Designing a minibinder against an Anaerobacillus CxxH/CxxC protein

This site mixes two kinds of chemistry. Hydrophobic side chains on strands and helices lie among lysines and exposed backbone groups, so a binder has to bury the greasy surface without stranding the polar atoms beside it. The target is a CxxH/CxxC protein from Anaerobacillus, and the binder is a 94-residue miniprotein. Every structure and binding effect described here is computed rather than measured.

Target sequence: MLLVCKNHIKQGLQYLNAPHIVPIKDKNFQGCCVFCEKKAEFKLFYSVPIAKIHRMNILEKIKLNKI

Starting binder: SMPIRFVVNLTGKGSGSEDEERIPPDSLVIEVTMKQAAEVVSMSEKDSVKVLLRILTEQNGVSEDDIAALGPEAEENVADDLIISLDVLRIVLN

In the starting model, the binder's first strand pairs with the target strand around Ile21, and a long loop runs past target Val22, Lys43 and Phe45. The second strand lies against target Ile58, while the fourth helix covers target Ile9 and Phe42. Substitutions are always in the binder, and each mutant is built on and compared with the incumbent, the best design so far.

N94T changes the C-terminal residue, where Asn94 only grazes target Lys10. When you put it into the binder, predicted affinity holds, and the incumbent stays. Thr94 makes a backbone hydrogen bond to Lys10, but a bond at a chain end, probably mobile and solvated, may be worth little.

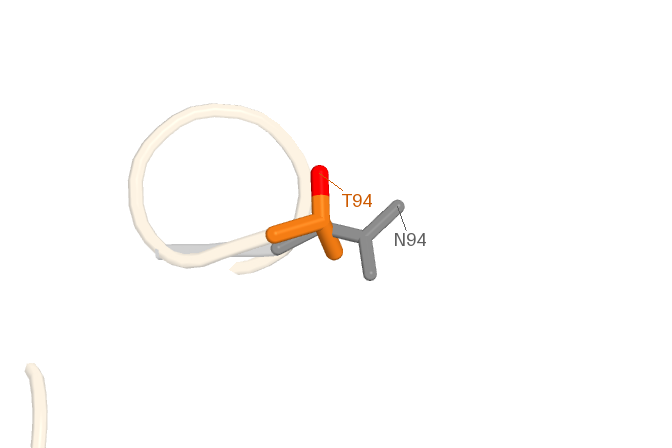
N94T, with no target residue near enough to draw; in the close-ups the old side chain is gray, the new one orange and target residues blue. Dashes in these pictures mark polar contacts in a single prediction; the text follows the consensus of the predictions, so the two can differ.

R5Q falls in the first strand, where Arg5 lies against target His20, hydrogen-bonds to the backbone of Ala18 and pairs with Pro19 and Ile21. With it, the binder is expected to bind less tightly. Gln5 keeps those contacts and even adds a hydrogen bond to His20, but binder Pro3 loses target Ala18, among other shifts. Arginine's length or charge may help seat this end of the strand.

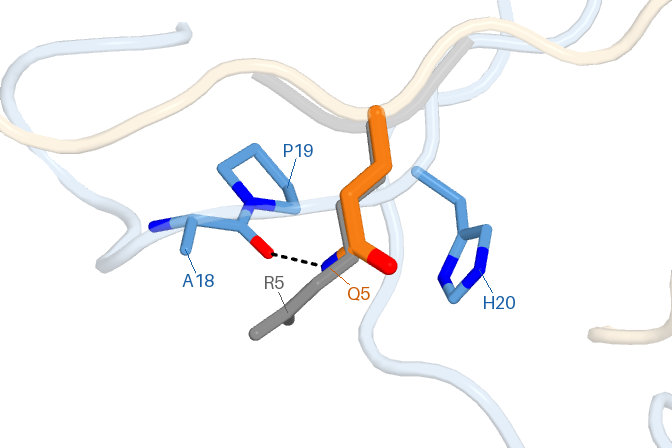
R5Q beside target Ala18, Pro19 and His20.

L10Y+E20D alters the long loop, in which Leu10 touches target Ile58 and Glu20 touches target Met1. Were the binder to take on both, the predicted result would be essentially no change in binding, so neither is kept. Tyr10 still meets Ile58, and Asp20 trades Met1 for a backbone hydrogen bond to target Lys43, as binder Gly16 loses its own. The loop seems to exchange contacts of similar value.

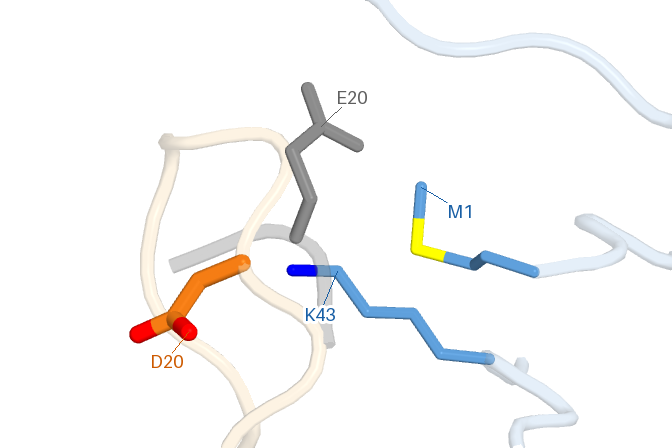
E20D with target Met1 and Lys43.

P24L+V88Y replaces a loop proline resting on target Val22 and a fourth-helix valine nestled among target Ile9, Ile21 and Phe42. Modelled with the target, this mutant appears a far weaker binder. It finds no reliable binding position, so its contacts cannot be read. Tyrosine may overfill the valine's niche, or the loop may need proline's rigidity; the pair does not tell us which.

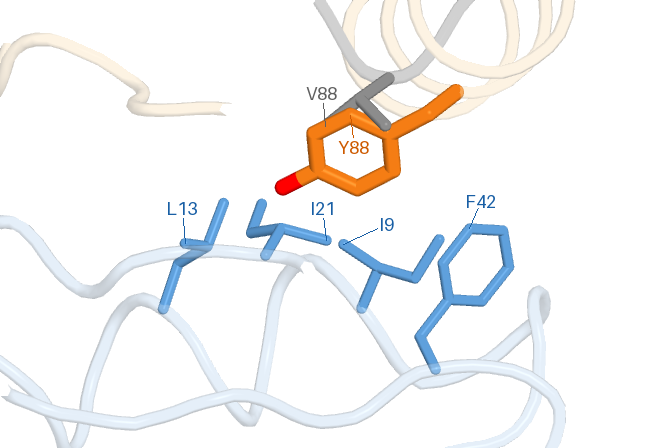
V88Y among target Ile9, Leu13, Ile21 and Phe42.

R5E reverses the charge of the arginine that runs along target Ala18 to Ile21. This mutant is predicted to show weaker binding than the incumbent. Glu5 hydrogen-bonds to target His20 but gives up the bonds to Ala18 and Pro19, and binder Pro3 again leaves Ala18. Since neutral glutamine also falls short, the likelier cause is the missing arginine rather than the added negative charge alone.

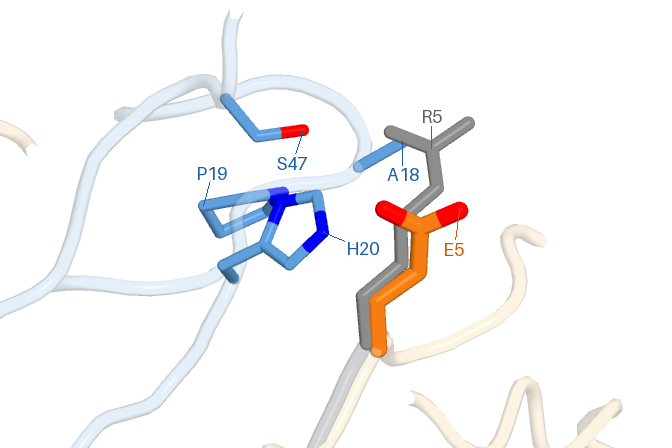
R5E near target Ala18, Pro19, His20 and Ser47.

S27Q+I84R changes second-strand Ser27, which just brushes target Ile58, and fourth-helix Ile84, which sits on target Phe42. When you put these into the binder, computed affinity falls sharply. The model cannot place the binder with any certainty. A charged arginine in a hydrophobic contact is a plausible culprit, but glutamine could also crowd position 27.

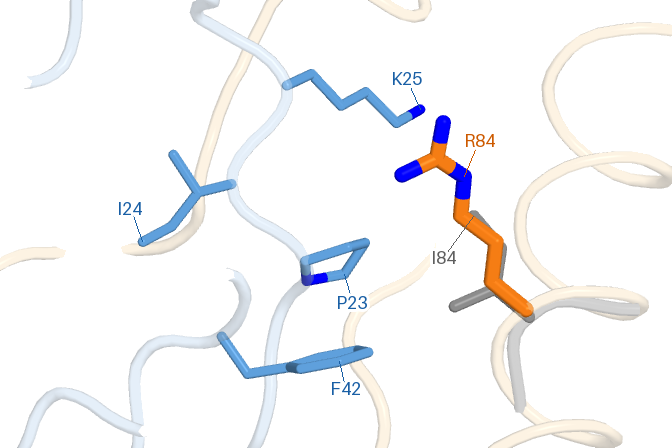
I84R with target Pro23, Ile24, Lys25 and Phe42.

S15G removes a loop side chain from a residue that touches target Val22, hydrogen-bonds to Lys43 and pairs backbone to backbone with Pro23. With it, the binder is expected to bind more tightly, and this mutant becomes the incumbent. Gly15 keeps the Pro23 bond and holds Lys43 through its backbone, while binder Ile84 gains target Pro23. Glycine's small size and conformational freedom probably let the loop settle more comfortably.

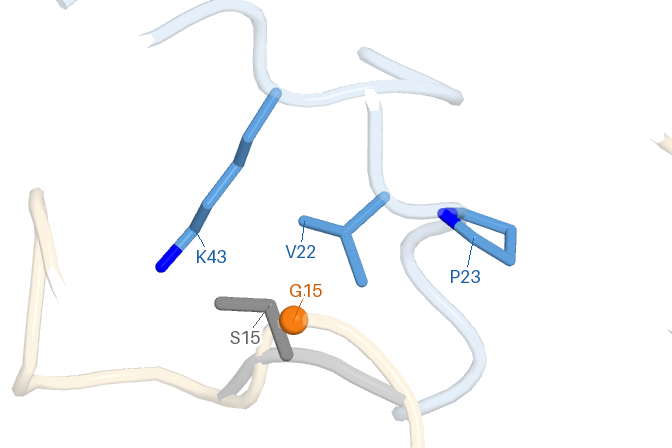
S15G against target Val22, Pro23 and Lys43.

I91A shortens a fourth-helix residue that leans on target Lys6. Were the binder to adopt it, the predicted result would be weaker binding. Ala91 hardly reaches the lysine. Much of a lysine side chain is hydrocarbon, and isoleucine presumably earns its place by covering that stretch.

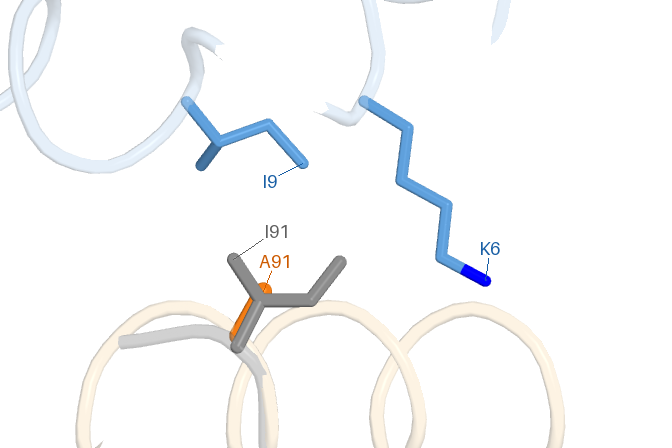
I91A beside target Lys6 and Ile9.

G12A adds a methyl group in the loop, where Gly12 now has only glancing contact with target Lys25. In the modelled complex, this mutant is seemingly a weaker binder. Ala12 makes no lasting contact, binder Gly15 loses its bond to target Pro23, and binder Pro24 leaves target Val22. The loop probably needs a backbone shape here that glycine adopts more easily.

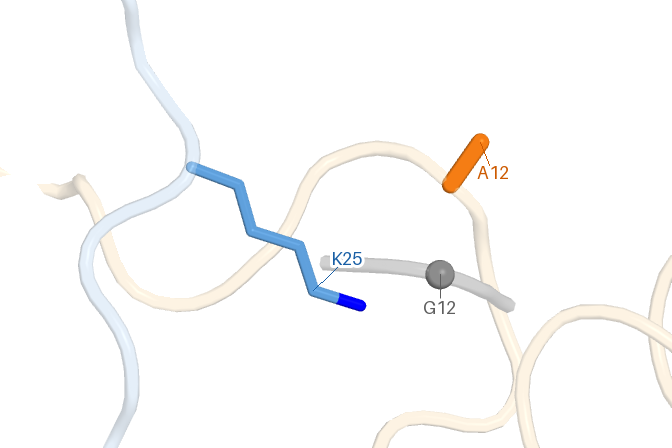
G12A near target Lys25.

E75R+E76K reverses the charges of two glutamates early in the fourth helix, neither in regular contact with the target. This mutant is predicted to bind far more strongly, and it takes over as the incumbent. The new side chains do not engage the target either. Elsewhere, binder Leu10 moves from target Ile58 to Ile67, and binder Glu18 picks up target Gly31. These contacts do not explain so large a gain, and simple attraction is unlikely with a lysine-rich target. Relief of repulsion within the acidic binder is one possibility, and neither substitution can be credited alone.

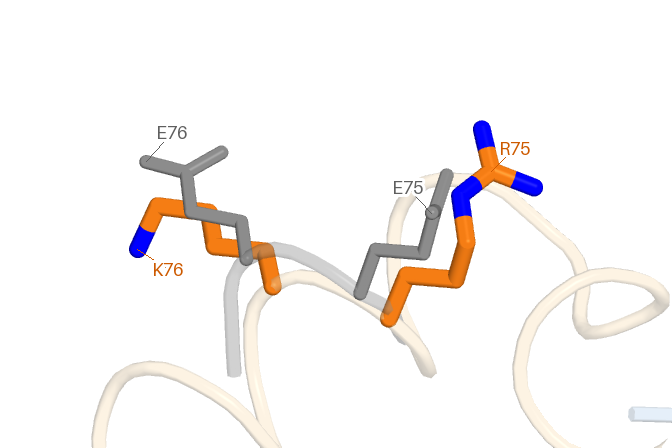
E75R+E76K, with no target residue close enough to draw.

M2L+A69Q changes Met2, which touches target Asn17, and third-helix Ala69, which skims target Ile62 and Asn65. When you put them into the binder, predicted affinity stays about level, and the incumbent remains. Leu2 lets go of Asn17, while Gln69 is as loosely engaged as the alanine. Both positions look peripheral.

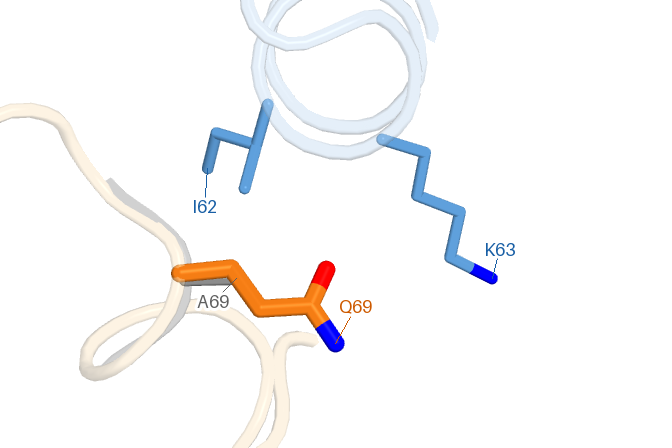
A69Q near target Ile62 and Lys63.

G15E restores a side chain where Gly15 bonds to target Pro23 and Lys43 through backbone alone. With it, the binder is expected to bind less tightly. Yet Glu15 keeps the Pro23 bond, touches target Val22 and forms a salt bridge with Lys43. Serine and glutamate both add side-chain contacts and both trail glycine, which suggests that the loop's fit matters more than what a side chain can reach.

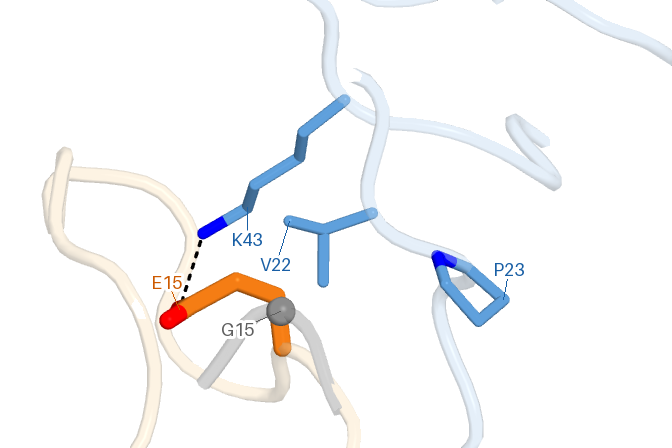
G15E with target Val22, Pro23 and Lys43.

S27F puts an aromatic ring where Ser27 lightly touches target Ile50 and Ile58. Were the binder to take it on, the predicted result would be a large loss of binding. Phe27 does lie against target Ile50 and His54, but binder Pro3, Gly15 and Ser17 lose their respective holds on target Ala18, Pro23 and Lys43. The ring probably wedges the binder out of position. The earlier S27Q+I84R result fits that reading without proving it.

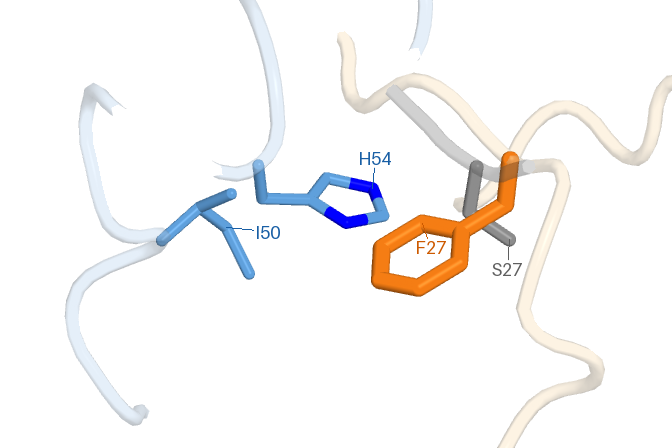
S27F beside target Ile50 and His54.

R22Y replaces a loop arginine that scarcely meets target Phe45. Modelled in the complex, this mutant is seemingly no different as a binder, and it is not carried forward. Tyr22 remains just as marginal to Phe45, apparently too poorly placed for the rings to stack.

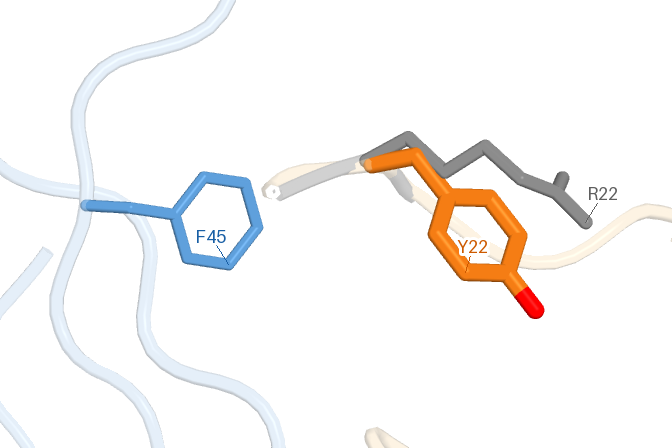
R22Y near target Phe45.

V7I+V62Y enlarges first-strand Val7, which pairs with target Ile21 and touches Val22, and loop residue Val62, which now rests on target Leu59. This mutant is expected to show stronger binding, and it becomes the incumbent. Ile7 keeps its contacts and extends to target His20 and Phe45. Tyr62 keeps Leu59, lies along target Arg55 and hydrogen-bonds to its backbone. Each appears to fill available space, though their shares of the gain cannot be separated.

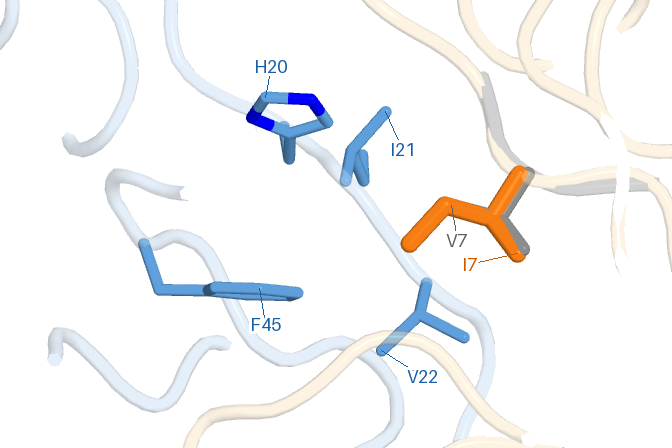
V7I among target His20, Ile21, Val22 and Phe45.

L28F changes the second-strand leucine that lies against target Ile58. When you put it into the binder, computed affinity drops steeply. Phe28 still contacts Ile58, but neighbouring binder Ser27 loses a backbone hydrogen bond to target His54. That modest change hardly accounts for the drop; perhaps the rigid ring fits poorly against the target helix.

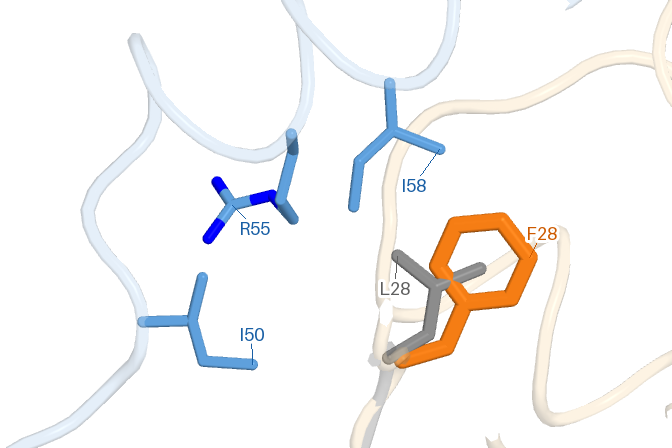
L28F with target Ile50, Arg55 and Ile58.

D66Y replaces a third-helix aspartate that now contacts target Leu59. With it, the binder is expected to bind much less tightly. Tyr66 has no persistent target contact, binder Asp26 loses its salt bridge to target Lys61, and binder Leu10 and Ile23 leave target Ile67 and Ile50. Such scattered losses suggest that the added bulk or the missing charge disturbs how the binder sits.

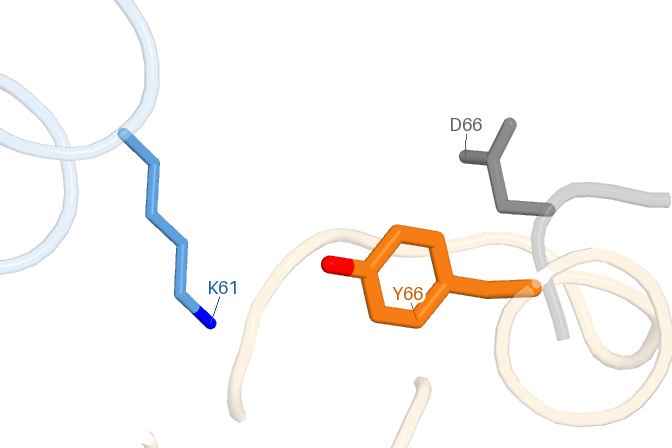
D66Y near target Lys61, with the old binder laid onto the new pose.

The best design overall carries S15G+E75R+E76K+V7I+V62Y. It is predicted to bind far better than the starting binder, with a confidently modelled interface.

Final binder: SMPIRFIVNLTGKGGGSEDEERIPPDSLVIEVTMKQAAEVVSMSEKDSVKVLLRILTEQNGYSEDDIAALGPEARKNVADDLIISLDVLRIVLN

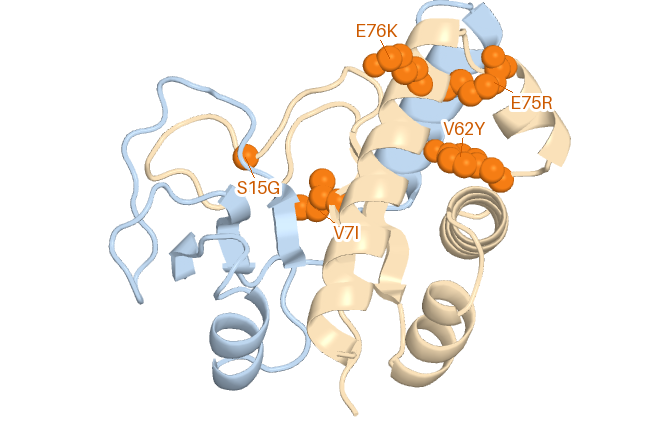
The final complex, with the target pale blue, the binder pale orange and the side chains that differ from the start as orange spheres.

Against this target, the predictions favor a binder strand paired with target Pro19 and Ile21, with arginine at binder position 5. They favor glycines at 12 and 15, so that the loop can meet target Pro23 and Lys43 with its backbone. Ile7 over target Val22 and Phe45 and Tyr62 along target Arg55 and Leu59 are favored together, as are Arg75 and Lys76 outside the interface. The fourth helix should keep a substantial aliphatic side chain at 91 against target Lys6, and probably Ile84 and Val88 against the patch around target Phe42, though those two were changed only alongside other residues.

Facing the target's helix from His54 to Ile62, the predictions favor small Ser27, aliphatic Leu28 and Asp66, and an aromatic ring at any of them is costly in the models. The binder's termini and position 22 seem to offer little. Above all, avoid assuming that an extra hydrogen bond, salt bridge or ring will help when it may unseat the contacts around it.